Mutating an antibody Fv against a bacterial RNA methyltransferase

Target sequence: MVTNKQLISFIKDKHGFVAQTCWIADVKRSNGVKVPIAHNRISPDSMSKPCPSDKVKLIVEALKYYNMIR

Starting Fv: VH: EVQLQQSGAELVRPGASVKLSCTTSGFILTFGFIHWVKQRPEQGLEWIGRLFPKDGDTKYDPKFQGKATITVDTSSNTAYLHLSSLTSEDTAVYYCDGLLPPKNIEYWGPGTSVTVSS VL: DIVMTQSPSSLTVTTGEKVTMTCKSSQSLSDSDDDENFLTWYQQKPGQSPKLLIYWDNERSSGVPDRFTGSGSGTDFTLSISGVQAEDLAVYYCQNRYDDPHTFGAGTKLELK

Predicted starting complex, target first:
Amino acid sequence: MVTNKQLISFIKDKHGFVAQTCWIADVKRSNGVKVPIAHNRISPDSMSKPCPSDKVKLIVEALKYYNMIR
Amino acid sequence: EVQLQQSGAELVRPGASVKLSCTTSGFILTFGFIHWVKQRPEQGLEWIGRLFPKDGDTKYDPKFQGKATITVDTSSNTAYLHLSSLTSEDTAVYYCDGLLPPKNIEYWGPGTSVTVSS
Amino acid sequence: DIVMTQSPSSLTVTTGEKVTMTCKSSQSLSDSDDDENFLTWYQQKPGQSPKLLIYWDNERSSGVPDRFTGSGSGTDFTLSISGVQAEDLAVYYCQNRYDDPHTFGAGTKLELK
Repeated sequence: MVTNKQLISFIKDKHGFVAQTCWIADVKRSNGVKVPIAHNRISPDSMSKPCPSDKVKLIVEALKYYNMIR
Repeated sequence: EVQLQQSGAELVRPGASVKLSCTTSGFILTFGFIHWVKQRPEQGLEWIGRLFPKDGDTKYDPKFQGKATITVDTSSNTAYLHLSSLTSEDTAVYYCDGLLPPKNIEYWGPGTSVTVSS
Repeated sequence: DIVMTQSPSSLTVTTGEKVTMTCKSSQSLSDSDDDENFLTWYQQKPGQSPKLLIYWDNERSSGVPDRFTGSGSGTDFTLSISGVQAEDLAVYYCQNRYDDPHTFGAGTKLELK
């Protein structure tokens, strides 16, 4: 039941940046978390955008805080 | 029911230091963040900084760098605000604010009054 | 630092009136028009600690009456109270939660006639 709003807000509060939803989706997929396909996607490129390497572990920390991963 | 308790009023001399406490009746590790806020009667509210209790990470407003230090003792469920080199501009009420991100809930302490006078 | 400018500095009203106060930030509190505005409103009654009213510019905190409404975009934010009651006597602060430091506005003092 954890929303992207909660994850983005936590990441902003702790790390000072606004995570993009595509970065969160990328990190979720890489960590075995189910990611719903976004409704009415116009371009496949937005689904394939990877999280920048310097943001990955910061987003992983948020997933761990919310007990979505170990 | 979770509550934040803060230490009692302080009357101190210029140049001294003071350590203010903020204790929760529950486990401090349940808070995602503890913020510290300064309030002077005619200056309103100023954010000092925040603590992430689970790993002790802190961030500060740059104008409080060197003035304020935020720490935590998880065994006593207490966060601390240490203020150094006190001047009359440090005379204020200091609040701790506990934030629970999953519930979007904040618990504010009652504040600690610090008076710096000669 | 993001500067938060609140207006008016004070308001005097009669119970039952609608009250509107504003908060303007020196830069956007969101990355795009579709994202949440990281703007928080606090209520501080005389002799009390601040209390969270509104987060993400328009979401009421638990237990906050629905007469309190937050709205806004980018840099311009409004707190409205429909049908002001005696217990609403307080100073209202906006706070930037978008970037460090989390600066506050100077406050709007609500007084009753």

The site on the methyltransferase was largely helical, taking in K5, Q6, I8, S9, F10, K12, D13, K14, H15 and T21, along with E61, Y65 and Y66. Loops supplied V2, G16, V18 and Q20. Below, antibody residues carry HC (heavy chain) or LC (light chain) and are numbered sequentially along each chain, while unprefixed residues belong to the target. All structures were computer models, and the effects on binding were predicted from them rather than measured. The starting Fv served as the first lead.

The first variant, HC F52L/L99R with LC Y98N, was predicted to weaken binding. It yielded no reliable model of the complex. In the lead, HC F52 in CDR-H2 rested against F10, K14 and Y65, LC Y98 touched K12 and V18 and made a backbone hydrogen bond to K12, and HC L99 only grazed D13. Losing aromatic surface may have mattered, but no single mutation could be blamed.

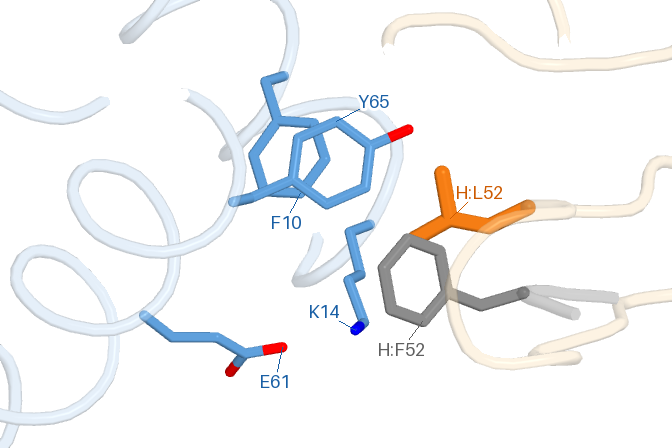
HC F52L near target F10, K14, E61 and Y65, with the old side chain in gray, the new one in orange and target residues in blue. Throughout, dashed lines are the polar contacts of just the one model drawn; the description keeps to bonds found in a majority of the models.

LC F38M gave a large predicted loss. This CDR-L1 phenylalanine had lain against S9 and K12, and with methionine the Fv could not be placed with confidence. Methionine is hydrophobic too, so the position probably needed the flat, rigid face of a ring.

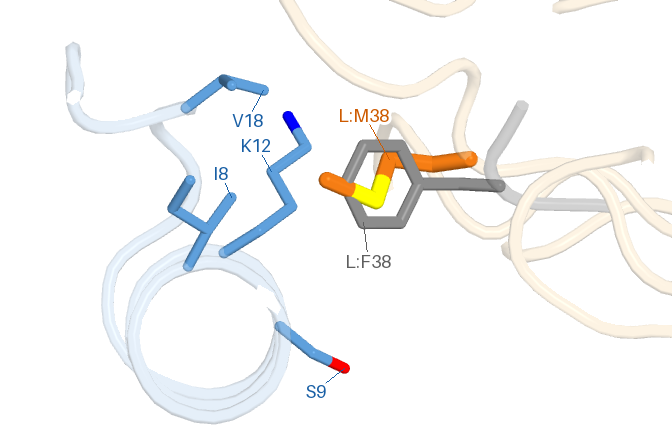
LC F38M beside target I8, S9, K12 and V18.

HC P102R with LC S30A/E36D was predicted to strengthen binding and became the current lead. In CDR-H3, HC R102 kept the proline's contacts with Y65 and Y66, and traded a backbone hydrogen bond to Q6 for a bond to the backbone of Y65. The shorter LC D36 preserved the salt bridge with K5, while LC position 30 had no lasting contact either way. Elsewhere, HC F31 gained a backbone hydrogen bond to Y65 and LC D33 bonded to T21. Arginine's reach and hydrogen bond donors plausibly helped, though the three mutations were not separated.

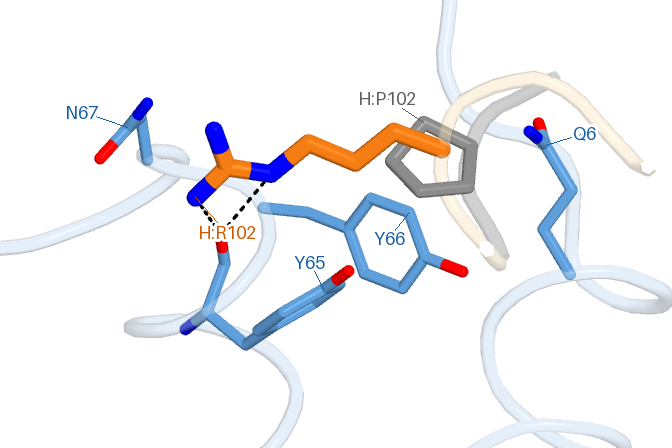
HC P102R with target Q6, Y65, Y66 and N67.

With LC R97Y, the result was a predicted loss. The CDR-L3 arginine had formed a salt bridge with D13, whereas tyrosine touched D13 and offered a neutral hydrogen bond. New contacts from HC K59 to H15 and from LC D100 and LC H102 to K12 did not compensate, suggesting that the charge pairing was worth more.

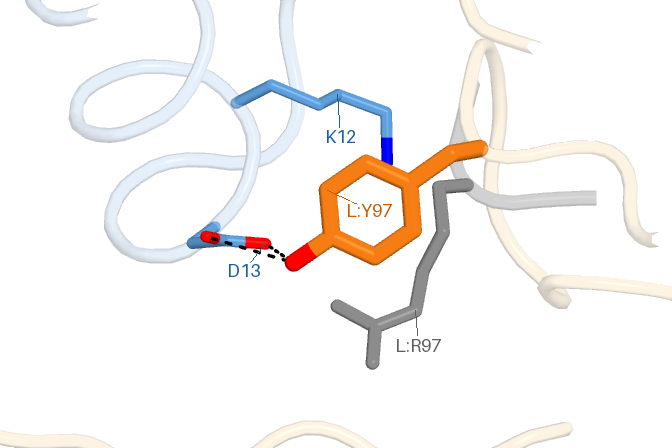
LC R97Y next to target K12 and D13.

Pairing HC F33L with LC R97T was predicted to be very harmful, and no dependable binding mode emerged. HC F33 in CDR-H1 had sat against F10, D13 and K14. Leucine offers less surface there, and threonine cannot replace the LC R97 salt bridge to D13, so either change could have contributed.

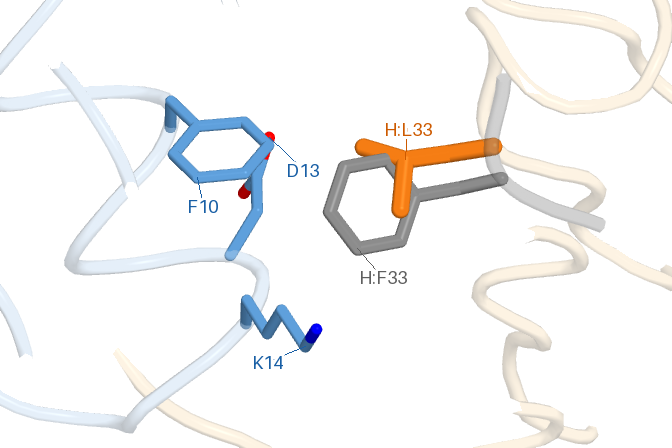
HC F33L among target F10, D13 and K14.

HC F52S with LC D34W also brought a large predicted loss, with the docking left uncertain. Serine removed the ring that had met F10, K14 and Y65, while tryptophan added bulk where LC D34 had only brushed T21. Both variants that replaced HC F52 fared poorly, but each carried other mutations.

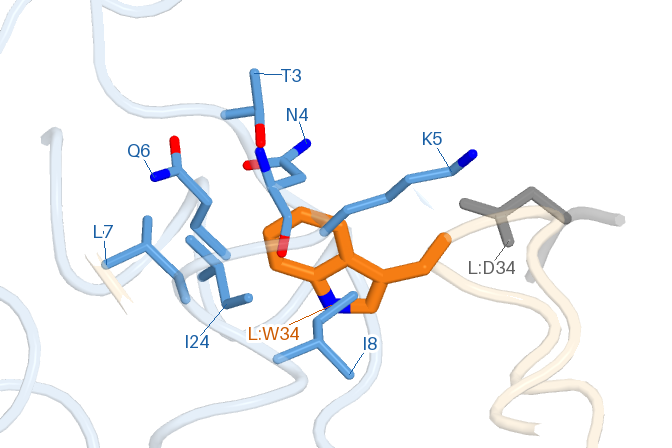
LC D34W, with the variant laid onto the earlier design's pose, near target T3, N4, K5, Q6, L7, I8 and I24.

The combination of HC F33I and LC R97S was predicted to weaken binding sharply. Again there was no trustworthy complex to inspect. The ring against F10, D13 and K14 and the positive charge facing D13 had once more been removed together, leaving their separate costs unclear.

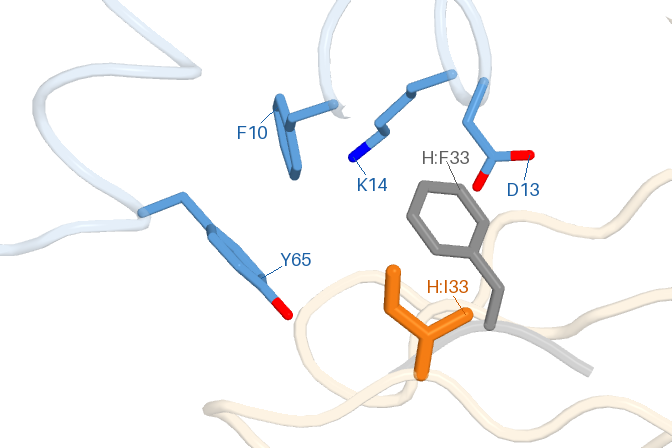
HC F33I with target F10, D13, K14 and Y65.

HC P101H with LC H102Y produced a predicted gain and was carried forward. HC P101 had touched F10 and Y65, and the histidine kept the Y65 contact and added a hydrogen bond to it. In CDR-L3, LC H102 had scarcely reached D13, but the longer tyrosine hydrogen-bonded to its side chain and to the backbone of K12 and D13. Both new residues put polar groups within reach of partners, which probably outweighed the backbone bonds lost between HC F31 and Y65 and between LC D33 and T21.

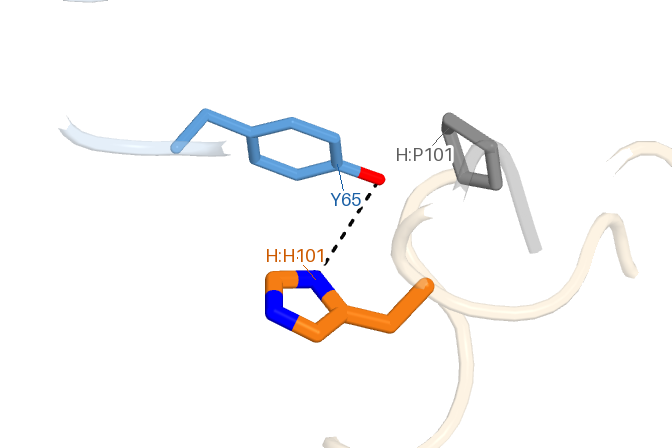
HC P101H beside target Y65, with the old binder laid onto the new pose.

On its own, HC F31K was predicted to be helpful, and it joined the current lead. The phenylalanine had by then no stable contact with the target. With lysine, HC T30, HC K31 and HC G32 all made backbone hydrogen bonds to Y65, and HC K54 leaned against it, while HC H101 and HC R102 gave up their bonds to Y65. Since the new bonds came from the main chain, the benefit seemed to lie in how CDR-H1 settled rather than in a new charge pair.

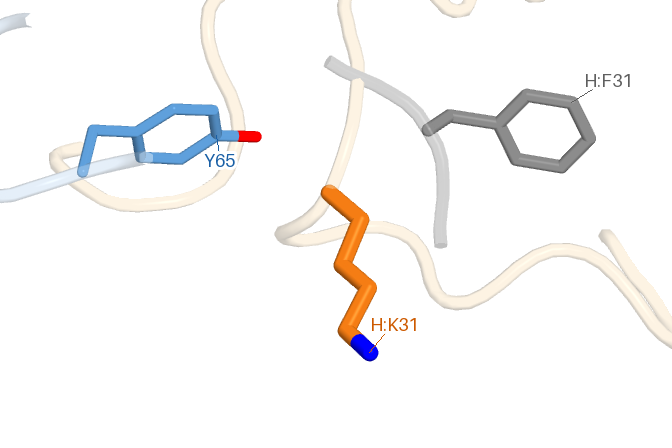
HC F31K beside target Y65, with the old binder laid onto the new pose.

HC L99R/I105L with LC Y98R was predicted to be harmless but no better, so it was not kept. HC R99 grazed D13 as leucine had, and HC position 105 stayed away from the target. LC R98 retained the V18 contact and the backbone bond to K12, an interaction that does not require tyrosine. The HC H101 bond to Q6 and the LC D99 salt bridge with K12 disappeared without an evident net cost.

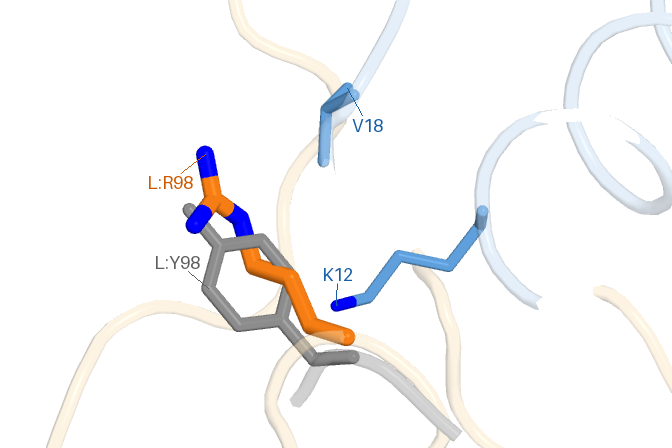
LC Y98R with target K12 and V18.

A large predicted loss followed HC T30I/H101I/R102W. In the current lead, HC T30 bonded to Y65 through its backbone, HC H101 touched S9 and F10 and hydrogen-bonded to D13, and HC R102 lay against V2 and Y66. Both CDR-H3 residues also made backbone bonds to Q6. The variant had no convincing bound arrangement, perhaps because bulky hydrophobic replacements suited this partly polar surface poorly.

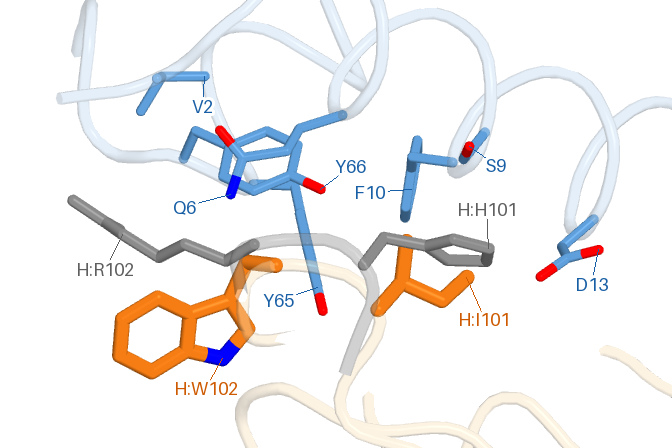
HC H101I/R102W amid target V2, Q6, S9, F10, D13, Y65 and Y66.

HC L99R alone was predicted to weaken binding greatly. This CDR-H3 arginine did form a salt bridge with D13, but HC T30, HC G32 and HC K54 all lost their hold on Y65. Accommodating it may have shifted the heavy chain. The contacts did not explain why the same mutation had been tolerated alongside HC I105L and LC Y98R.

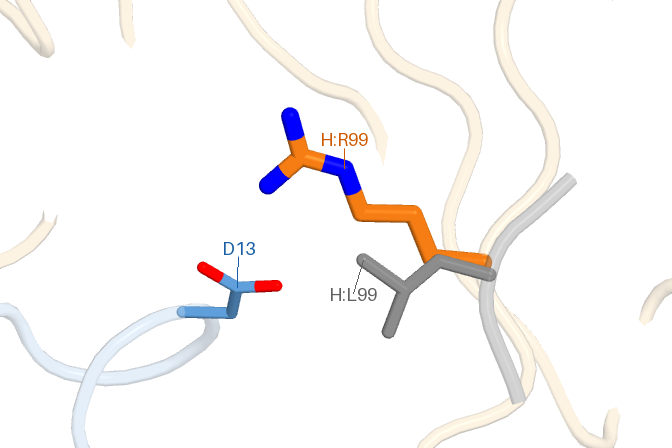
HC L99R facing target D13.

For HC D57L, predicted binding was essentially unchanged, and the lead stayed as it was. The CDR-H2 aspartate's salt bridge with K14 became a nonpolar contact, while HC R50 lost its bond to the K14 backbone and moved against D13. Lysine has a long hydrocarbon stem, so leucine could plausibly use that in place of the charged tip.

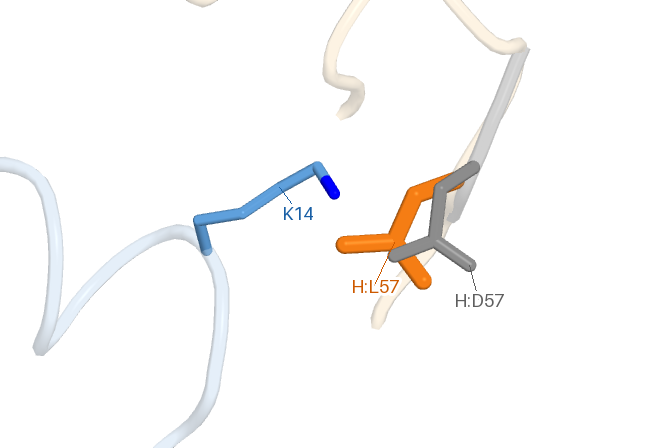
HC D57L beside target K14.

HC R50S/H101M with LC S32N was predicted to be strongly harmful. Serine lost the hydrogen bonds that HC R50 had made to the backbone of D13 and K14. HC M101 touched S9, F10, D13 and Y65 but lacked the histidine's bonds to Q6 and D13, and LC N32 drew away from Q20. HC T30, HC G32 and HC K54 also released Y65. New bonds from HC K59 to D13 and HC R102 to Y65 apparently could not replace that polar network.

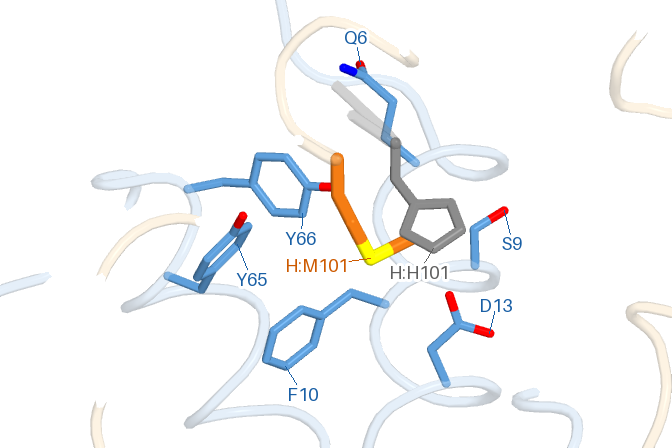
HC H101M with target Q6, S9, F10, D13, Y65 and Y66.

By itself, HC F33I caused a large predicted loss and left the complex without a credible model. Replacing this ring was therefore enough even with LC R97 intact. Branched isoleucine probably could not cover F10, D13 and K14 as phenylalanine did, which also fit the earlier leucine result.

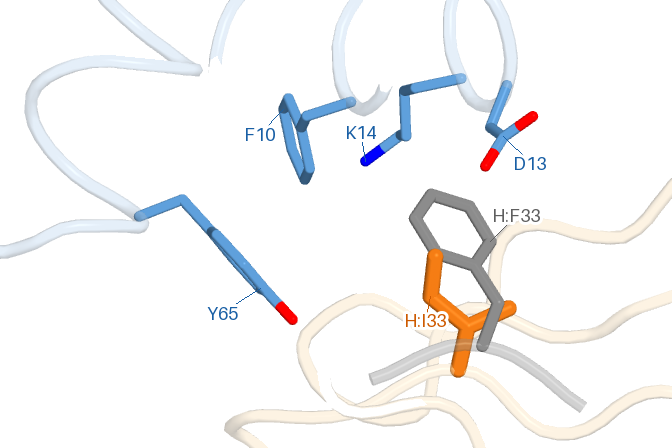
HC F33I against target F10, D13, K14 and Y65.

HC G32T/H35R with LC E59M was predicted to weaken binding. Threonine lost the glycine's backbone bond to Y65, possibly by restricting the loop, and the HC T30 and HC K54 contacts there went too. HC R35 lost the histidine's faint contact with D13, and methionine abolished the CDR-L2 salt bridge from LC E59 to K5. New HC H101 bonds to S9 and F10 did not make up the difference.

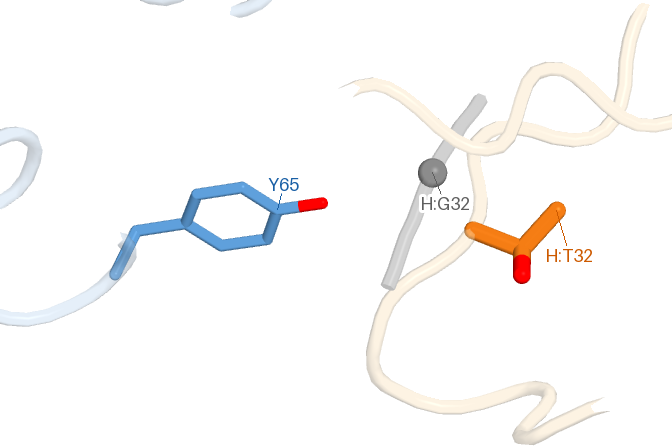
HC G32T near target Y65.

HC D57L/L99R came out as a predicted loss. HC L57 again lay against K14, but HC R99 found no steady partner, and the bonds from HC G32 to Y65 and HC R50 to K14 were lost. Since HC D57L alone had been neutral, the arginine was the likelier cause.

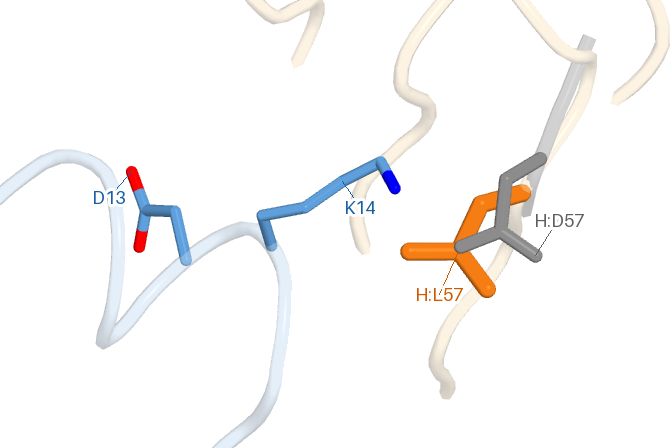
HC D57L with target D13 and K14.

The best design overall carried HC F31K/P101H/P102R and LC S30A/E36D/H102Y. It represented a large predicted gain over the starting Fv, with moderate confidence in the modelled interface.

Final Fv: VH: EVQLQQSGAELVRPGASVKLSCTTSGFILTKGFIHWVKQRPEQGLEWIGRLFPKDGDTKYDPKFQGKATITVDTSSNTAYLHLSSLTSEDTAVYYCDGLLHRKNIEYWGPGTSVTVSS VL: DIVMTQSPSSLTVTTGEKVTMTCKSSQSLADSDDDDNFLTWYQQKPGQSPKLLIYWDNERSSGVPDRFTGSGSGTDFTLSISGVQAEDLAVYYCQNRYDDPYTFGAGTKLELK

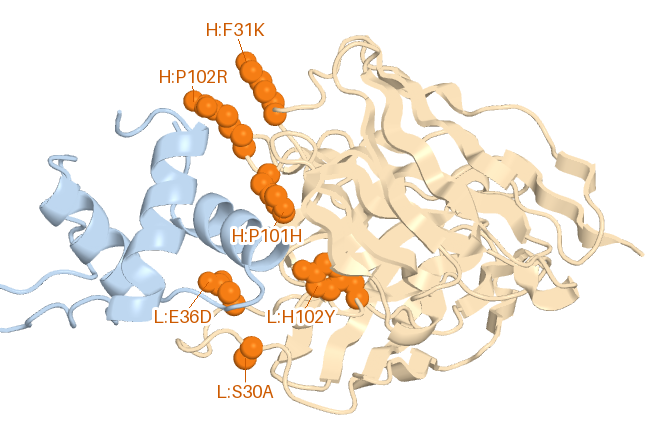
The whole final complex, with the target in pale blue, the binder in pale orange and side chains that differ from the start as orange spheres.

For this target, the predictions favored aromatic rings against the helical face: HC F33 over F10, D13 and K14, LC F38 by I8, K12 and V18, and, on less direct evidence, HC F52 between F10, K14 and Y65. They also favored a CDR-H1 backbone able to bond to Y65, as with HC T30, HC K31 and HC G32, and a long polar HC R102 lying along V2 and Y66.

Around D13, the preferred designs kept a positive charge at LC R97 and hydrogen bond donors at HC R50, HC H101 and LC Y102, although only LC R97 was tested alone. Acidic residues met the target's lysines, with LC D36 and LC E59 at K5, LC D99 at K12, and HC D55 and HC D57 at K14, where HC position 57 also accepted leucine. The predictions argued against trading the central rings for aliphatic side chains, stripping out the polar groups around D13, or adding a salt bridge, as HC L99R did, at the expense of the contacts with Y65.